A methionine on an exposed strand, flanked by threonines and serines, is the landmark of this site on the Mycolicibacterium lipoprotein LpqN. Every structure described here is a computer model, and every gain, loss or tie in binding is an estimate rather than a measurement.

The target sequence is: MVPTPGTSAADEDCAPAAPPAVPVDVRIDDPKAPTVVVGAPEGWTTTPTPDGVTLTGPDGMSGTVTIAETALDPAAAFRGYADDLTASTTMSTMSLLPAETCGFSGQKLMGQLGGTVPDTVLYQARIVHVPGYLIAVYVEAPTGTTDFDAEAPVLTQGLQIGLP

The starting minibinder is: MAFFEIYINSDPEDFEELHEKLSEIAVELIERFGLGVSLLIEPEDDSTIIIARFTLREKVPPEEVKRFLREALKERGVPDSVRIDYYEED

Folding the sequences together gives this model.
Amino acid sequence: MVPTPGTSAADEDCAPAAPPAVPVDVRIDDPKAPTVVVGAPEGWTTTPTPDGVTLTGPDGMSGTVTIAETALDPAAAFRGYADDLTASTTMSTMSLLPAETCGFSGQKLMGQLGGTVPDTVLYQARIVHVPGYLIAVYVEAPTGTTDFDAEAPVLTQGLQIGLP
Amino acid sequence: MAFFEIYINSDPEDFEELHEKLSEIAVELIERFGLGVSLLIEPEDDSTIIIARFTLREKVPPEEVKRFLREALKERGVPDSVRIDYYEED
């Protein structure tokens, strides 16, 4: 069975969000690393970073797409990500749902983070484990940002993964 | 740290509503006990059980917290027969 042909448009988690979302190519300077394409809502801007991209939206919304090398298996990598996300907070909530992506193990995360500043943020993330790497699409906004519920899923509902 | 794990029989369709209710309880725990709180919610594989784990950053009187949690869950219509397991880690 050849793994390539069945990953097309019928697989919603394995493609960036459709137009009007704008595709964003994410690469790091590591030829062994995967590449990623996510869909960004219109009007968002992106800035390359050494481990992926930072995304900036209106009204204090922001996000990242990161590609990080890991020797951990999927369960351990996901626990580490969740622990790191909440490490500096005095309050956090987190819902975890299984979220296979492009045939790889993954999770969707959502909730609130607070306690590092007076303000609380809402967040959503999709994390995906491929051999040797953890891919994370993360988006957050201050509590009360009215467009967050509509715009965060554009980034987190799916992504394209390219293996080297 | 102190952990309270709650096993809730819930339809998957109600997951977002349950998340909202449990998040409100997390805020009330902070207000009542003055401690940092983390809440983790996830479905158990191949079942109607949702696992909710409240993590408090310091050790607490477990029976007082369990009583608080049961009352808070009851107020929000979560079933009476909720099991709450308690354990500690350093």

The binder's second strand pairs with the target's: Val37, Leu39 and Ile41 form backbone hydrogen bonds to target Thr90, Ser92, Met94 and Leu96. Its first helix lies alongside, with Ile30 against the landmark, target Met91. Each design applies swaps to the template, meaning the best binder so far.

The first design is V27R+L35A. Binder Val27, in the first helix, has no steady target contact, and loop residue Leu35 only grazes target Thr90. The variant's affinity probably rises above the template's. Arg27 packs against target Met91 and hydrogen-bonds to Gln112, while Ala35 makes no lasting contact. Binder His19 and Arg57 also gain hydrogen bonds. Arginine's greasy stem and polar tip plausibly suit this mixed surface, though neither swap is tested alone. Both enter the template.

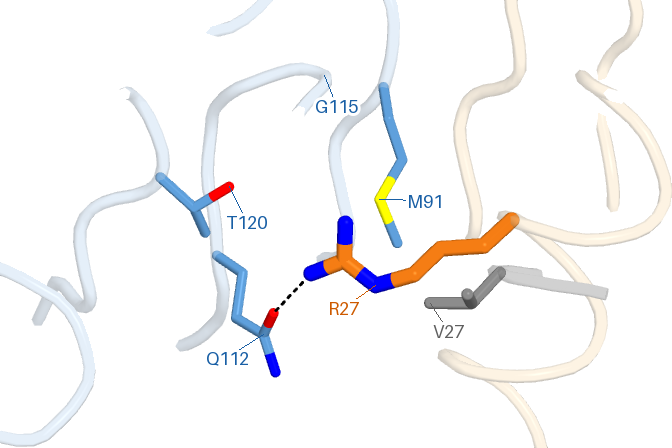
V27R near target Met91 and Gln112, with the old side chain gray, the new one orange and target residues blue. Here and below, any dashes link polar atoms that lie close in one sampled model; the description keeps to bonds found in a majority of the models.

In the template, helix residues Phe15 and Ala26 rest on target Ser95 and brush Met91, respectively, while strand residue Ser38 hydrogen-bonds to target Ser92. When F15Y+A26G+S38R is introduced, the predicted complex is much weaker. Tyr15 and Gly26 keep similar contacts, but Arg38 trades target Ser92 for a salt bridge with Asp83 and a hydrogen bond to Thr86. Binder Arg27 loses its packing on target Met91. The long arginine may shift the binder, or glycine may loosen the helix.

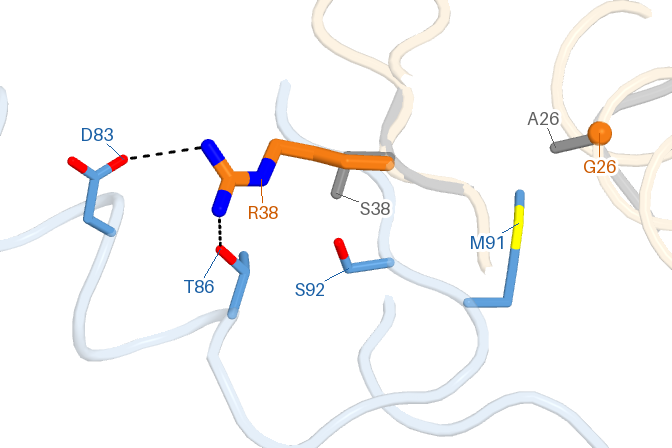
S38R and A26G with target Asp83, Thr86, Met91 and Ser92.

Next comes S23A+L39N. Binder Ser23, in the helix, lightly touches target Met91, Thr93 and Gln112, and Leu39 packs on target Thr93. Predicted binding is diminished. Ala23 stays marginal, and Asn39 keeps the backbone pairing but loses the packing, while binder His19 loses its hydrogen bond to target Thr93. A polar amide is probably a poor cover for the threonine's methyl group.

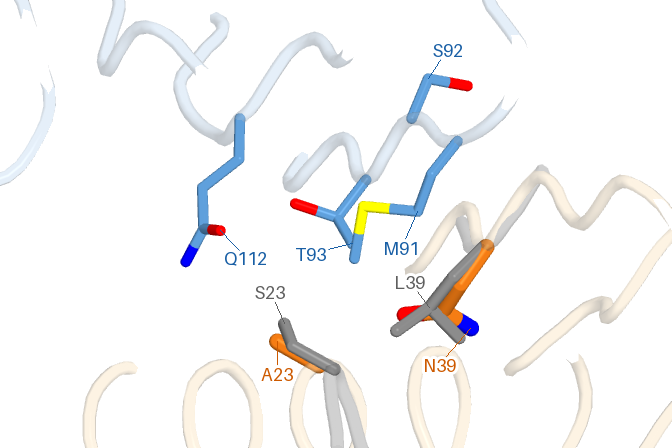
L39N and S23A with target Met91, Ser92, Thr93 and Gln112.

L39I+I41S alters two binder strand residues: Leu39, over target Thr93, and Ile41, whose backbone pairs with target Met94 and Leu96. It is likely a setback. Ile39 preserves leucine's contacts and Ser41 adds a hydrogen bond to target Ser95, although binder Ile30 slips off target Thr90. These small shifts do not clearly explain the result.

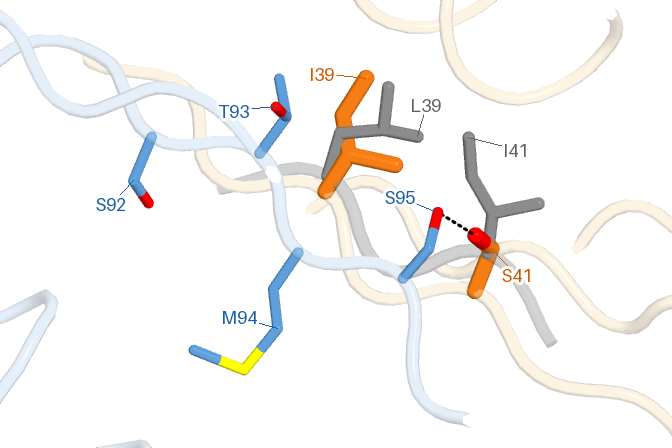
L39I and I41S along target Ser92, Thr93, Met94 and Ser95.

A26M+R57H replaces binder Ala26, which skims target Met91, and loop residue Arg57, which hydrogen-bonds to the backbone of target Thr89 and Thr90. Affinity probably sinks far below the template's. The model finds no reliable placement for the binder, so new contacts cannot be read. Methionine may crowd the helix face, or histidine may fall short of the backbone that arginine reaches.

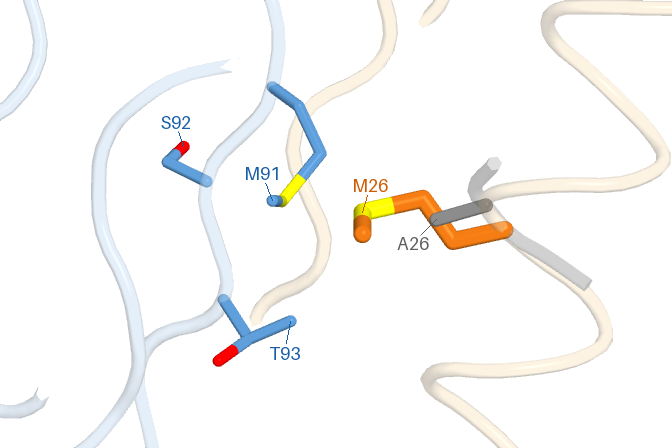
A26M beside target Met91, Ser92 and Thr93.

Binder Ser23 has only glancing contact with target Met91, Thr93 and Gln112. When S23E is introduced alone, the modelled complex is weaker. Yet Glu23 both packs against and hydrogen-bonds to target Thr93 and Gln112. Those bonds perhaps fail to repay the cost of fitting a larger, charged group into a close space and stripping away its water.

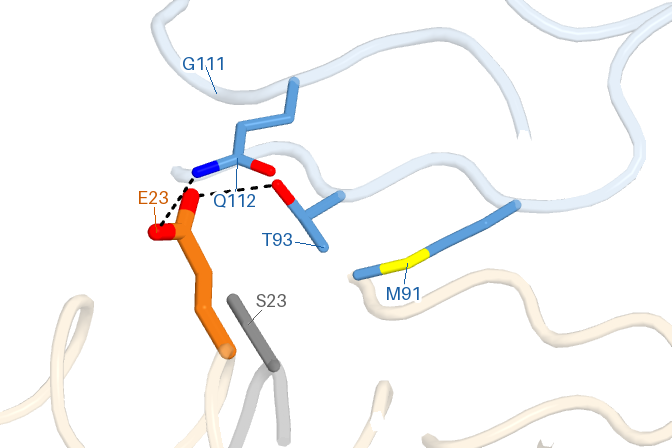
S23E among target Met91, Thr93, Gly111 and Gln112.

G36K+V37I concerns the start of the binder's pairing strand, where Gly36 grazes target Thr90 and Val37 bonds to the backbone of target Thr90 and Ser92. Binding is expected to be diminished. Lys36 packs on target Thr90 and Ile37 keeps the pairing, but binder Ile30 and Arg57 both lose their contacts with that threonine. Added bulk may displace these neighbours, though either swap could be responsible.

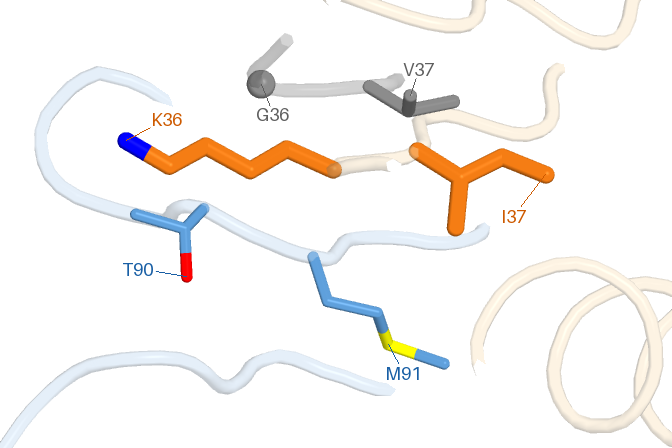
V37I and G36K beside target Thr90 and Met91.

R27N+L39K removes binder Arg27, which engages target Met91 and Gln112, and Leu39, which covers target Thr93. This is likely a major setback, and no dependable bound arrangement emerges. Asparagine presumably lacks arginine's reach, while lysine brings a charge to a position that was making nonpolar contact.

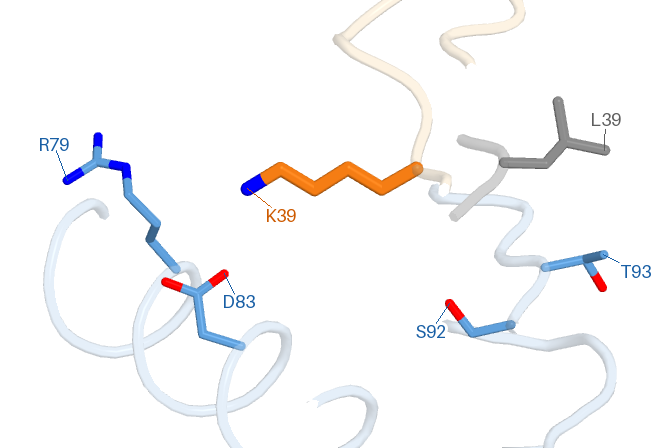
L39K near target Arg79, Asp83, Ser92 and Thr93, with the variant laid onto the template's pose.

V37H+R57S changes binder Val37, paired with target Thr90 and Ser92, and Arg57, bonded to the target backbone at Thr89 and Thr90. The variant's affinity probably falls well below the template's. Again the binder cannot be placed with confidence. Histidine favors strands less than valine does, and serine is much shorter than arginine, so this end of the interface may lose two supports at once.

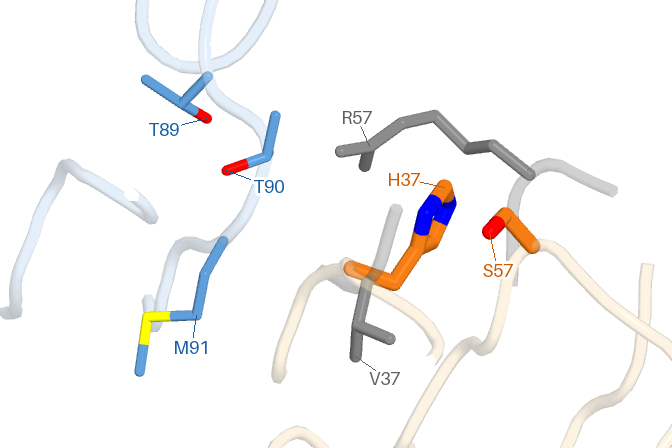
V37H and R57S near target Thr89, Thr90 and Met91.

Binder Glu16, in the helix, has no steady partner, while Ser38 hydrogen-bonds to target Ser92. With E16D+S38D, the predicted complex is tighter. Asp16 just reaches target Met110, and Asp38 keeps the bond to target Ser92. Binder Arg57 rearranges, bonding to target Thr89 and packing on Thr90, from which binder Ile30 withdraws. A short carboxylate may be a better acceptor for the serine hydroxyl, although the credit cannot be divided. Both swaps are carried forward.

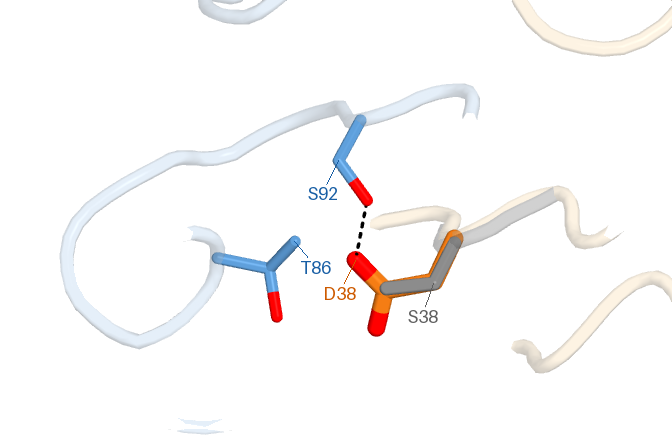
S38D with target Thr86 and Ser92.

S23V+K66R is examined next. Binder Ser23 still skims target Met91, Thr93 and Gln112, and Lys66, in the second helix, has no steady target contact. Predicted binding is sharply diminished. Val23 packs on target Thr93, but binder His19 loses its bond to that residue and its packing on target Ser95. Arg66 gains no contact, so suspicion falls on the branched valine, which may disturb the seating of the helix.

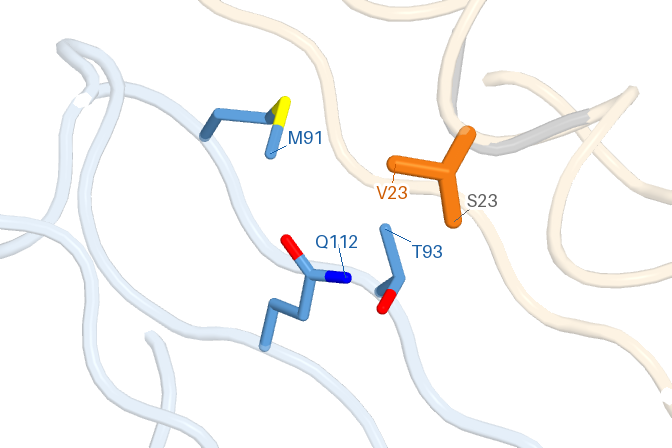
S23V facing target Met91, Thr93 and Gln112.

G36K+L39I+E42I spans the binder's strand, where Gly36 grazes target Thr90, Leu39 packs on Thr93 and Glu42 rests on Leu96. It is likely an improvement. Lys36 now bonds to the backbone of target Thr86 and packs on Ala87, Ile39 keeps leucine's contacts, and Ile42 only brushes target Leu96. Binder Ala26, Ile30 and Ile41 gain packing on target Met91, Thr90 and Ser95, respectively, while binder Phe15 loses its packing and His19 its hydrogen bonds. The binder seems to settle toward the Met91 end. All three swaps join the template, although G36K and L39I each lost ground earlier with other partners.

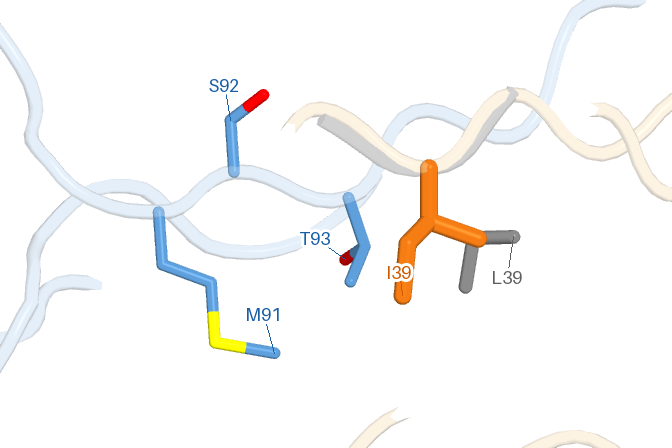
L39I beside target Met91, Ser92 and Thr93.

Binder Ile41 now packs on target Ser95 while pairing with Met94 and Leu96. The I41S variant's affinity probably rises above the template's. Ser41 keeps the backbone bonds and gives up the packing, and binder His19 replaces Ile39 against target Thr93. A smaller side chain may let the helix settle closer. The swap is kept, but its earlier showing alongside L39I suggests that the benefit depends on the surrounding residues.

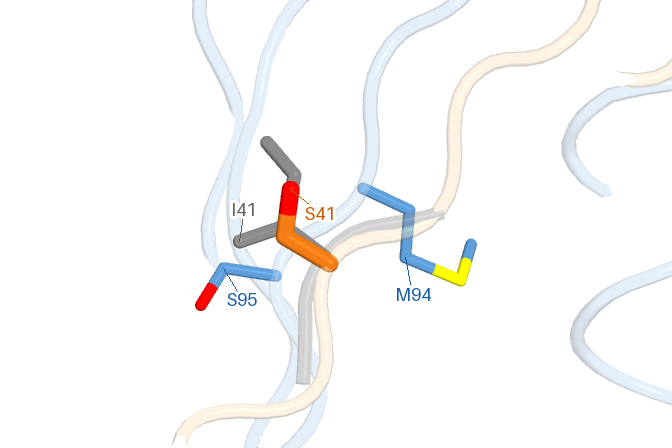
I41S opposite target Met94 and Ser95.

Binder Glu20, in the helix, and Asp46 and Pro61, in loops, have no steady contact with the target. When E20G+D46E+P61D is introduced, the modelled complex is essentially no different. The new residues make no lasting contact either, which probably explains the tolerance. The template stays as it is.

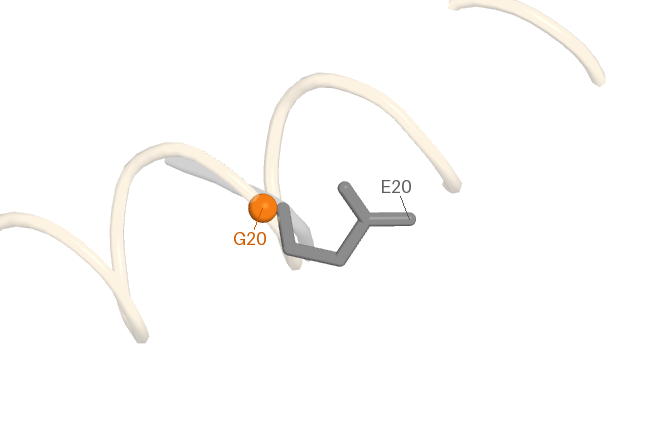
E20G, with no target residue close enough to be drawn.

S41K revisits binder Ser41, which holds target Met94 and Leu96 through its backbone. Binding is expected to be greatly diminished. Lys41 retains those bonds and even packs on target Ser95, so the contacts alone do not account for the loss. A long, charged side chain may be hard to accommodate where serine fits easily.

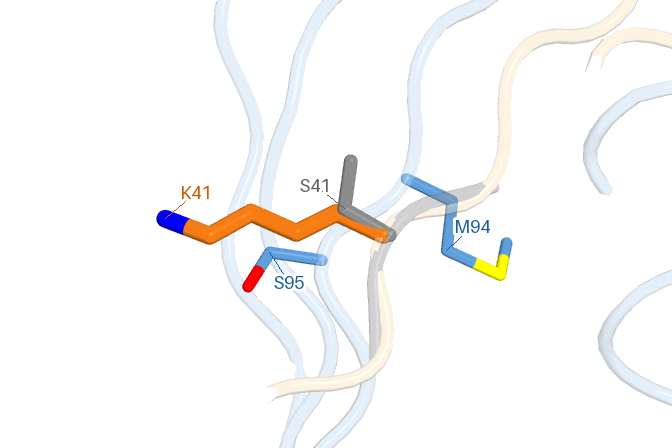
S41K opposite target Met94 and Ser95.

I30Q replaces the binder helix residue that packs on target Thr90 and Met91. It is likely a setback. Gln30 hydrogen-bonds to target Thr90, including its backbone, but no longer packs on either residue. Polar bonds that compete with water apparently make a poor exchange for nonpolar cover on the methionine.

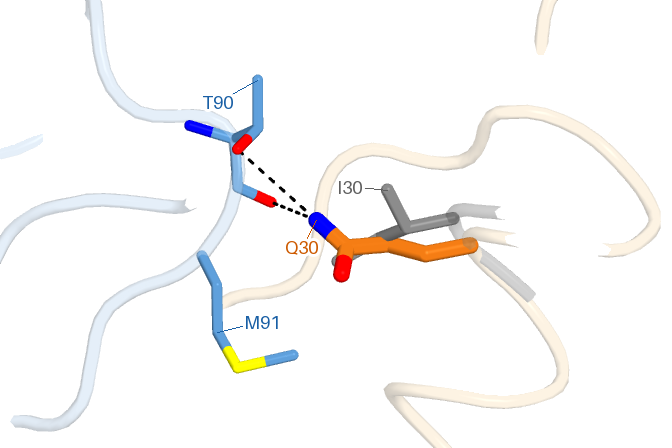
I30Q with target Thr90 and Met91.

The best design overall carries E16D+V27R+L35A+G36K+S38D+L39I+I41S+E42I. It is predicted to bind far better than the starting binder, with a confidently modelled interface.

Its sequence is: MAFFEIYINSDPEDFDELHEKLSEIARELIERFGAKVDILSIPEDDSTIIIARFTLREKVPPEEVKRFLREALKERGVPDSVRIDYYEED

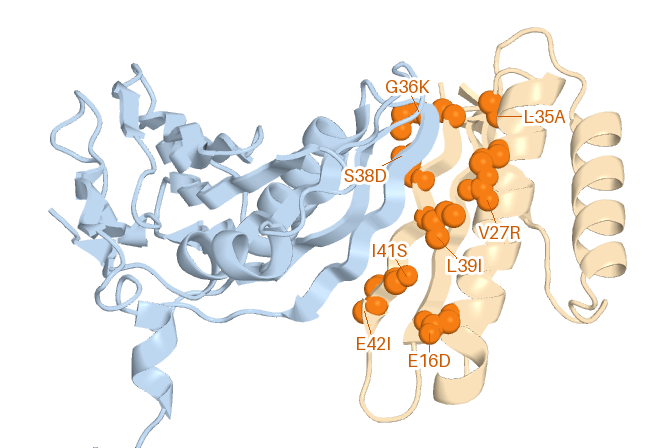
The final complex, with the target pale blue, the binder pale orange and side chains that differ from the start as orange spheres.

For this target, the predictions favor an unbroken backbone pairing from binder positions 37, 39 and 41 to target Thr90, Ser92, Met94 and Leu96. They favor valine at 37, a branched nonpolar residue at 39 and, in the final setting, a small serine at 41. A short polar residue at binder position 38 meets target Ser92, and binder Lys36 can reach target Thr86 and Ala87.

Nonpolar packing flanks that pairing. Binder Ala26 and Ile30 cover target Met91, and binder Leu40 and Pro43 lie on target Met94, Leu96 and Leu97. Binder His19 rests on target Thr93. Designs that replace binder Arg27 or Arg57 fare badly, though always with a second swap, and neither arginine is among the final design's main contacts.

The clearest things to avoid, according to the models, are glutamate at binder position 23, lysine at 41 and glutamine at 30. Evidence from combined swaps also argues for keeping serine at 23, and against arginine at 38 or a polar residue at 39. An extra hydrogen bond or salt bridge is no assurance of tighter predicted binding, and a close fit around the paired strands appears to matter more.